# Designing a minibinder for a DUF3990 protein

The target is a DUF3990 domain-containing protein from Alphaproteobacteria.

Target sequence: MSRHATSFVLGYHGCRREVAARIIAGGLDLDHSDKDYDWLGSGAYFWESDFHRASEWAEFKFKSEAAVIGAVIDLGNCLDLVNRHDLEVVRAAHGKFLDFCTSTQSPVPQNLDLRADPHGDKLLRKLDCAVINFLNNSLDAYDKTTAYDTVRGMFVEGGALYDGSGFREKSHVQIAVRNNNVIKGYFVPRIA

Starting binder sequence: MSEKLKKIADGLDGDFGRDLRDMAKKLEKLAKSDDEEDRRRATKALLHLAFIAEFVLEFRESRR

This is the structural model for those sequences.
Amino acid sequence: MSRHATSFVLGYHGCRREVAARIIAGGLDLDHSDKDYDWLGSGAYFWESDFHRASEWAEFKFKSEAAVIGAVIDLGNCLDLVNRHDLEVVRAAHGKFLDFCTSTQSPVPQNLDLRADPHGDKLLRKLDCAVINFLNNSLDAYDKTTAYDTVRGMFVEGGALYDGSGFREKSHVQIAVRNNNVIKGYFVPRIA
Amino acid sequence: MSEKLKKIADGLDGDFGRDLRDMAKKLEKLAKSDDEEDRRRATKALLHLAFIAEFVLEFRESRR
Repeated sequence: MSRHATSFVLGYHGCRREVAARIIAGGLDLDHSDKDYDWLGSGAYFWESDFHRASEWAEFKFKSEAAVIGAVIDLGNCLDLVNRHDLEVVRAAHGKFLDFCTSTQSPVPQNLDLRADPHGDKLLRKLDCAVINFLNNSLDAYDKTTAYDTVRGMFVEGGALYDGSGFREKSHVQIAVRNNNVIKGYFVPRIA
Repeated sequence: MSEKLKKIADGLDGDFGRDLRDMAKKLEKLAKSDDEEDRRRATKALLHLAFIAEFVLEFRESRR
């Protein structure tokens, strides 16, 4: 038996009300995003512990059809981008990915701003997405028992919180779930 | 199959090494096809496999 506690976190996901209802009823599981600009790669995306941020995004995206579901997530084998060892794994993956692009004369994807991004946040993270997917696709092909279940990172976003601050006003933590078996349950968040 | 990919495949045991060798054989056959597009795709895929395999080897080493 493992003596190590599992790391359960709460994640929040914005979606259409119809989707939320079907997931809560047990008839649907979350699909993985495959967008080429989602910086943690393919997976089901959550804001960690941040219902408010998920709600704001859902309202922007879906307006009157917006909903937020909660999930209890066992991070499992987590590629955690605030861990120095895990950052070095990502750096190594980037090196091999770049070598591949160079050898095949393929363009290297770039992280890009949205057209109206006043803070240069590079909200379209195509480079990071490609690197994380190269990493995880390589490890999945090698040995699924050592593959990462989740990818977690802090997205530094927005202007300085106050003049001279190193804090950015819209920073948040995201989790991409690559193995839906680590989602231990969905719930309807209580609205204050 | 490139000499680099052969060395990597020979150094890997288990299912991954076997699968890598099998894919490389299929791609090498396609790289000799009469169809130019097949040759181009096979060459790119062989390069992709080589860099995947190098990353996997480095990953294994880093966990020691």

All structures and changes in binding described here are computed predictions, not measurements.

## Helix 3 and the target's aromatic residues

What does L47H/H48L/I52Q, in the binder's third helix, do to the starting design?

Prediction: The candidate is much more likely to bind, by the model, and becomes the parent sequence for further swaps. The start has no reliable placement on the target. Now His47 meets target Phe100, Ser103 and Thr104, Leu48 lies against target Phe100 and Phe134, and Gln52 reaches target Phe134, Ser138 and Tyr142. Nonpolar leucine plausibly suits the two phenylalanines, though the three swaps share the credit.

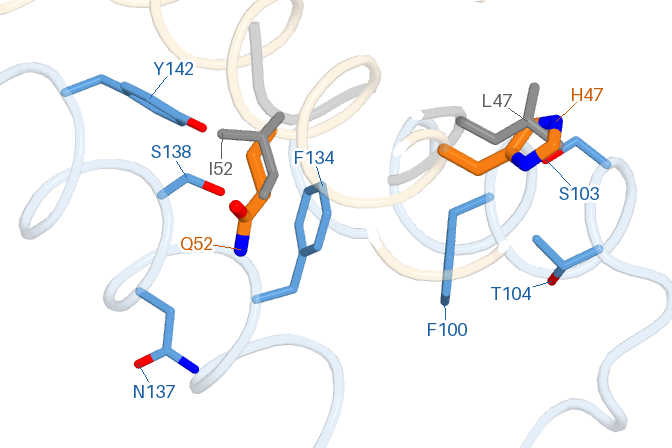
L47H and I52Q near target Phe100, Ser103, Phe134 and Tyr142, with old side chains gray, new ones orange and target residues blue. The close-ups each come from a single predicted structure, whose polar contacts are dashed; the text counts only contacts that most of the models share.

How does F16W/L48V/R60H compare with this parent sequence?

Prediction: The model rates it less likely to bind. Trp16, in helix 2, keeps the old contacts with target Tyr142 and Asp143. However, the shorter Val48 loses target Phe134, and His60 offers target Asp143 a hydrogen bond in place of a salt bridge. Either loss could matter.

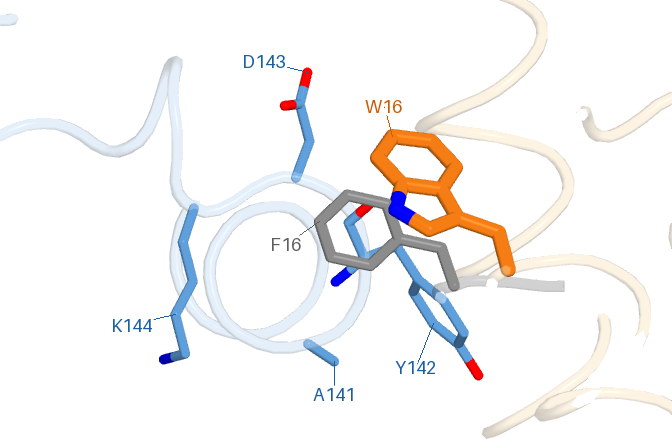
F16W beside target Tyr142 and Asp143.

What happens with F16H/Q52M/E54W/V56T?

Prediction: Modelled binding becomes much less likely, and no reliable pose remains. In the parent sequence, binder Phe16, Gln52 and Val56 all touch target Tyr142, while Glu54 pairs with target Lys96. Making positions 16 and 56 more polar while removing that charge pair may disturb too much at once.

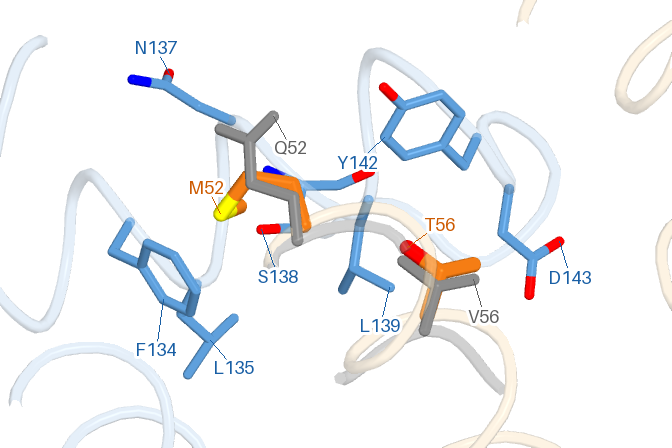
Q52M and V56T, overlaid on the parent's pose, near target Phe134, Ser138, Leu139 and Tyr142.

## The end of helix 3 and the Tyr142 patch

Does E54Y/F59Y/R63Q change the outlook?

Prediction: The candidate is about as likely to bind, by the model, so the parent sequence stays. Tyr54 still touches target Lys96 but cannot form the salt bridge. Tyr59 retains target Val89, Leu139 and Thr146 and adds a hydrogen bond to target Tyr148, while Gln63 gains one to the backbone of target Met1. Gains and losses may cancel.

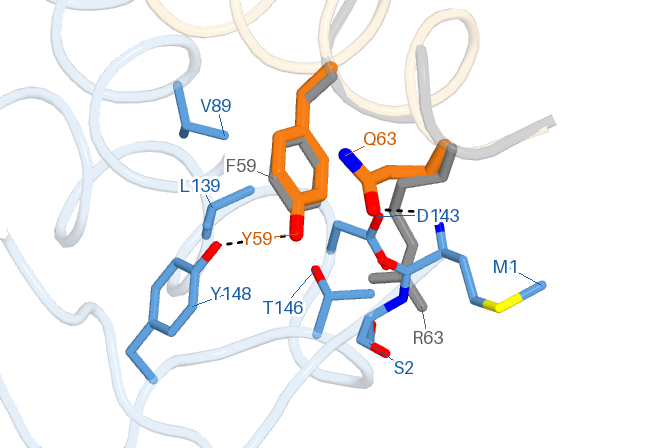
F59Y and R63Q with target Met1, Val89, Leu139 and Tyr148.

What is the effect of L12F/F16Y/S62A?

Prediction: The model finds this candidate much more likely to bind, and it is the new parent sequence. In the binder's loop, Leu12 has no lasting contact, whereas Phe12 rests on target Tyr142. Tyr16 keeps that same partner and trades target Asp143 for Ala141. Ala62 stays clear of the target, and binder Phe55 gains target Val89. Two rings around the target's tyrosine are a plausible benefit, though neither swap is tested alone.

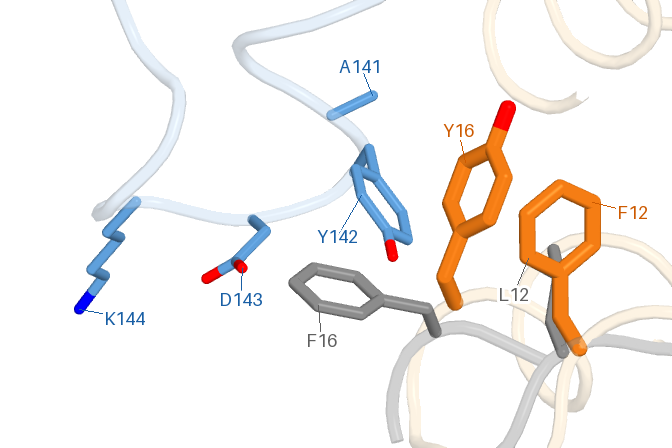
L12F and F16Y around target Ala141 and Tyr142.

How does F12M/L48A/F59R fare?

Prediction: It is much less likely to bind, by the model. Met12 loses target Tyr142, little Ala48 no longer reaches target Phe134, and Arg59 keeps target Val89 but gives up Leu139 and Thr146. Binder Phe55 also slips off target Val89. Nonpolar packing thins in three regions, which probably explains the drop.

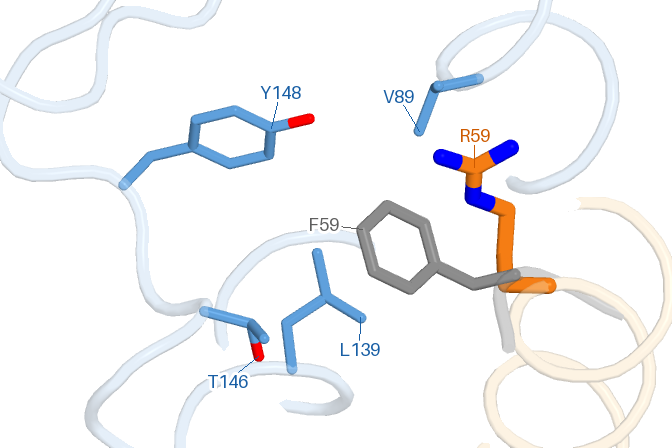
F59R near target Val89, Leu139 and Thr146.

## Along the face of helix 3

What follows from K44T/L48Q/F51L/E58D?

Prediction: Binding is less likely in the model. Thr44 keeps target Phe100 and adds Thr104, but polar Gln48 loses target Phe134 and Leu51 loses target Ser103. Asp58, one carbon shorter than glutamate, only grazes target Lys96 and forms no salt bridge. Binder His47 also loses a hydrogen bond to target Ser103, so no single cause stands out.

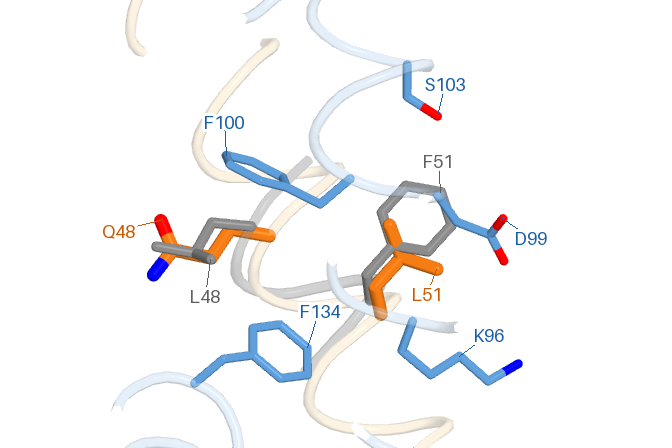
L48Q and F51L facing target Phe100, Ser103 and Phe134.

Where does Y16F/A31V/L48I/F59R leave the design?

Prediction: The model judges it much less likely to bind. Phe16 loses target Ala141, Val31 makes no lasting contact, and Ile48 keeps both target phenylalanines. Arg59 gains a salt bridge to target Asp143 and hydrogen bonds to Thr146 and Tyr148, but leaves Val89. Binder Phe55 loses target Val89 and Leu139. The new polar bonds apparently cannot make up for the lost packing.

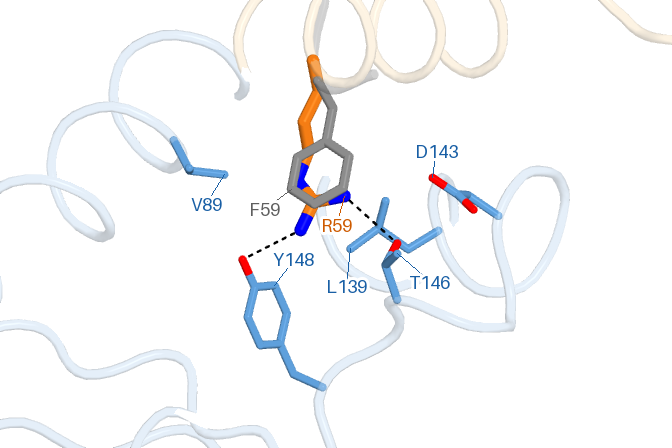
F59R among target Leu139, Asp143, Thr146 and Tyr148.

What does the model make of D19Y/K25T/E28D/F59Y?

Prediction: This candidate is more likely to bind, by the model, and takes over as the parent sequence. Positions 19, 25 and 28, in helix 2, have no lasting target contact before or after. Tyr59 keeps a ring against target Val89 and Leu139 but loses Thr146. The contacts do not explain the gain, and F59Y also appears in an earlier neutral candidate.

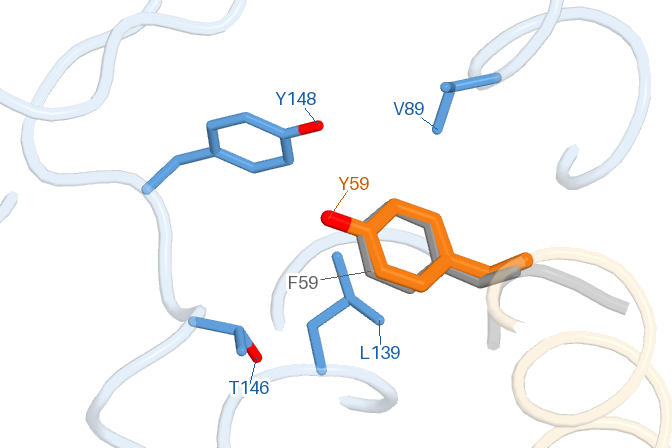
F59Y beside target Val89 and Leu139.

How does S2A/D38I/F51A affect the picture?

Prediction: The modelled chance of binding hardly moves, and the parent sequence is retained. Positions 2 and 38 remain out of contact. Ala51 keeps target Phe100 and exchanges Asp99 and Ser103 for Phe134. Binder Glu54 loses its salt bridge to target Lys96 and sits near the like-charged target Asp99. Neither the ring at 51 nor that bridge seems essential.

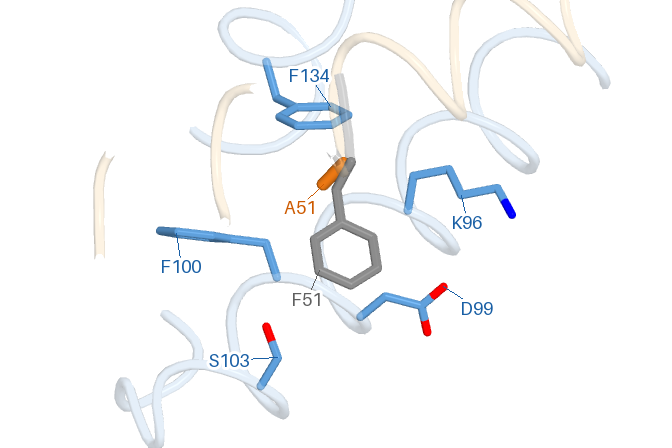
F51A near target Asp99, Phe100 and Phe134.

What comes of L48I/E54W/F55W/R60F?

Prediction: The candidate is much less likely to bind, the model says. Ile48 loses target Phe134, Trp54 cannot pair its charge with target Lys96 as glutamate does, and Phe60 settles on target Tyr142. Trp55 keeps all of phenylalanine's partners: target Val89, Ala92, Ala93, Lys96, Phe134, Leu135, Ser138 and Leu139. Its larger ring may crowd this mostly nonpolar pocket, but the contacts do not establish that.

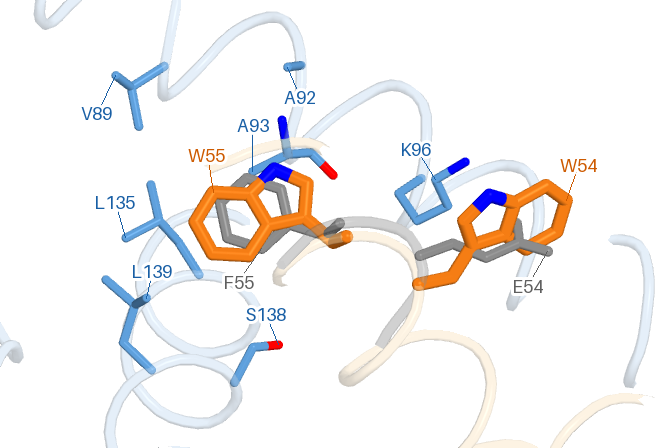
E54W and F55W with target Val89, Lys96, Leu135 and Leu139.

## Positions around the rim

What difference does D38I/K44R/R60K make?

Prediction: By the model, binding is about as likely as before, so these swaps are not kept. Ile38 stays out of contact. Arg44 keeps target Phe100 and adds a hydrogen bond to target Ser106, while Lys60 leans on target Tyr142, which arginine only brushes. Both exchanges preserve a long, positive side chain, which may be why they are tolerated.

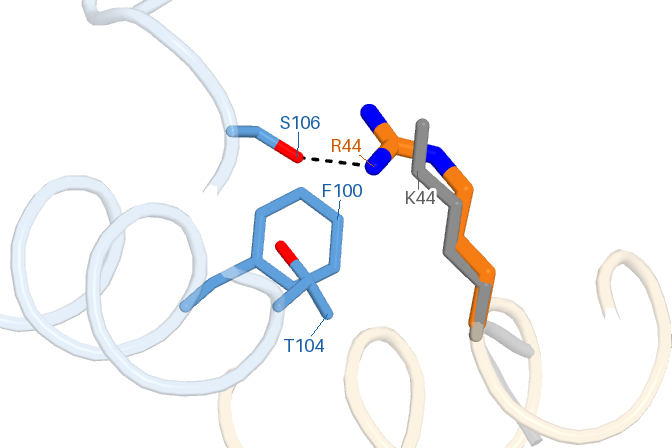
K44R near target Phe100 and Ser106.

How does the model respond to F51D/E54R/Y59E/R60Y?

Prediction: Binding becomes much less likely, by the model, with no dependable pose. In the parent's arrangement, Asp51 would face target Asp99 and Arg54 would face target Lys96, both like-charge pairings. Glu59 would put a charge against nonpolar target Val89 and Leu139. These are likelier causes than Tyr60, which replaces a marginal contact.

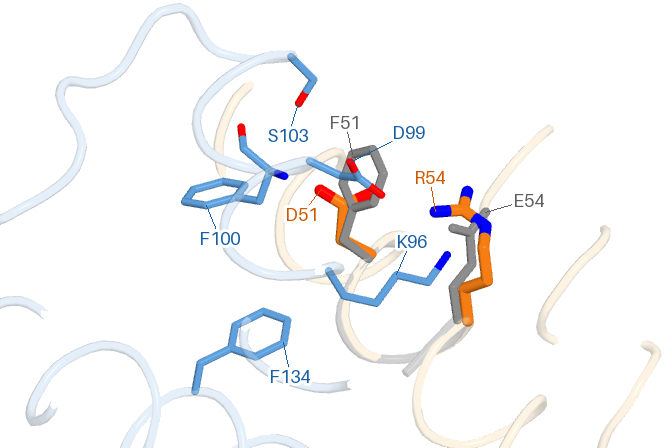
F51D and E54R, overlaid on the parent's pose, near target Lys96, Asp99 and Phe100.

What about F12R/Y59V/R60F?

Prediction: The model makes this candidate much less likely to bind. Arg12 only skims target Tyr142, and the small Val59 scarcely reaches target Val89 and Ala92. Phe60 now occupies target Val89 and Leu139, while binder Phe55 loses both. A ring at 60 does not appear to compensate for those removed at 12 and 59.

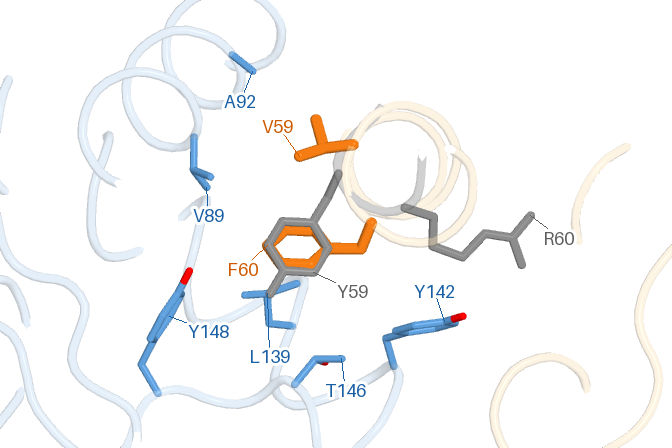
Y59V and R60F near target Val89, Ala92 and Leu139.

## Helix 2 and the middle of helix 3

What is the result of Y16N/F51G/Y59I?

Prediction: It is less likely to bind, by the model. Asn16 still touches target Tyr142 and hydrogen-bonds to its backbone, but loses Ala141. Gly51 makes only faint contact with target Lys96 and Phe134, and glycine tends to weaken helices. Ile59 loses target Leu139. Binder Tyr19, Leu20 and Gln52 pick up target Tyr142, apparently without offsetting these losses.

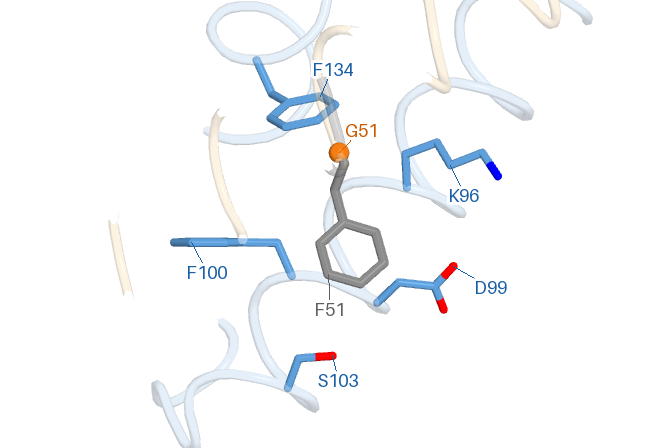
F51G near target Lys96, Phe100 and Phe134.

How does Y16R/K44P/E54Q perform?

Prediction: The model again finds binding less likely. Arg16 keeps target Tyr142 but not Ala141. Pro44 only grazes target Phe100 and Thr104, and proline may distort helix 3. Neutral Gln54 touches target Lys96 without a salt bridge, and binder Phe55 loses target Val89. Their separate effects are unknown.

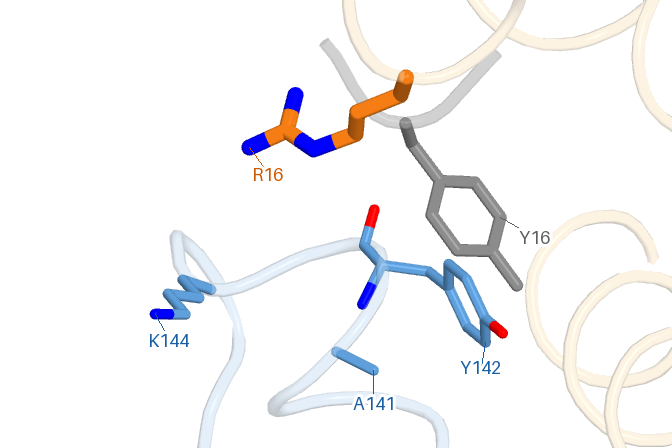
Y16R beside target Ala141 and Tyr142.

What does H47T/F51Y/E58I do?

Prediction: The candidate is neither more nor less likely to bind, by the model, and the parent sequence stands. Thr47 keeps target Phe100 and Thr104 but loses Ser103. Tyr51 preserves phenylalanine's contacts with target Asp99, Phe100 and Ser103, and position 58 shifts from target Ala92 to Lys96. These sites seem to accept some variety.

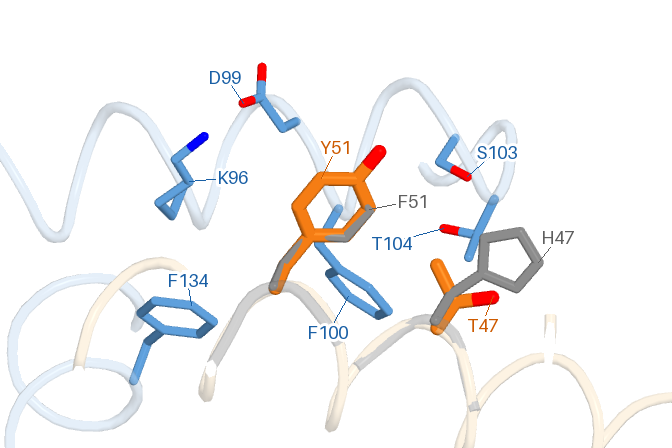
H47T and F51Y along target Asp99, Phe100, Ser103 and Thr104.

## The whole interface

The best design combines L47H/H48L/I52Q, L12F/F16Y/S62A and D19Y/K25T/E28D/F59Y. It has a confidently modelled interface and is predicted to be much more likely to bind than the start.

Final binder sequence: MSEKLKKIADGFDGDYGRYLRDMATKLDKLAKSDDEEDRRRATKALHLLAFQAEFVLEYREARR

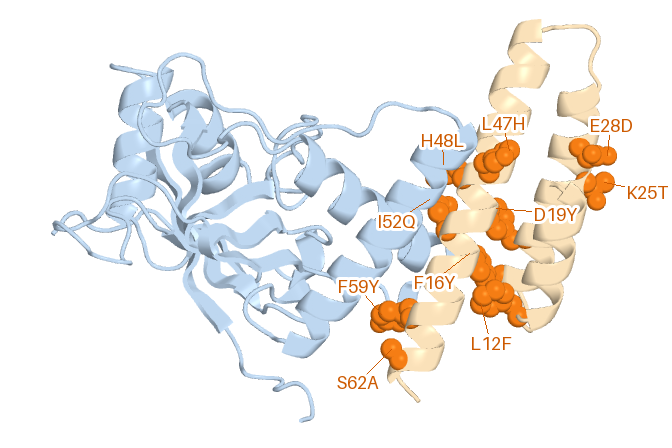
The final complex, with the target pale blue, the binder pale orange and side chains changed from the start as orange spheres.

The predictions favor nonpolar and aromatic packing from helix 3, supported by the loop and helix 2, although every swap is tested in company. Binder Phe55 fills the pocket lined by target Val89, Leu135 and Leu139, with Tyr59 or Phe59 beside it. Leu48 spans target Phe100 and Phe134, while Gln52 and Val56 cover target Ser138. Binder Phe12 and Tyr16 gather around target Tyr142, and every candidate replacing either fares worse, as does every one replacing Leu48.

Binder positions 47, 51 and 58 allow more choice, and 44 and 60 accept lysine or arginine. Glu54 complements target Lys96, though its salt bridge appears dispensable. The predictions argue against charged or non-aromatic side chains at 59, a bulkier ring at 55, like charges facing target Lys96 and Asp99, and glycine or proline along helix 3. They give no support to trading nonpolar packing for extra hydrogen bonds.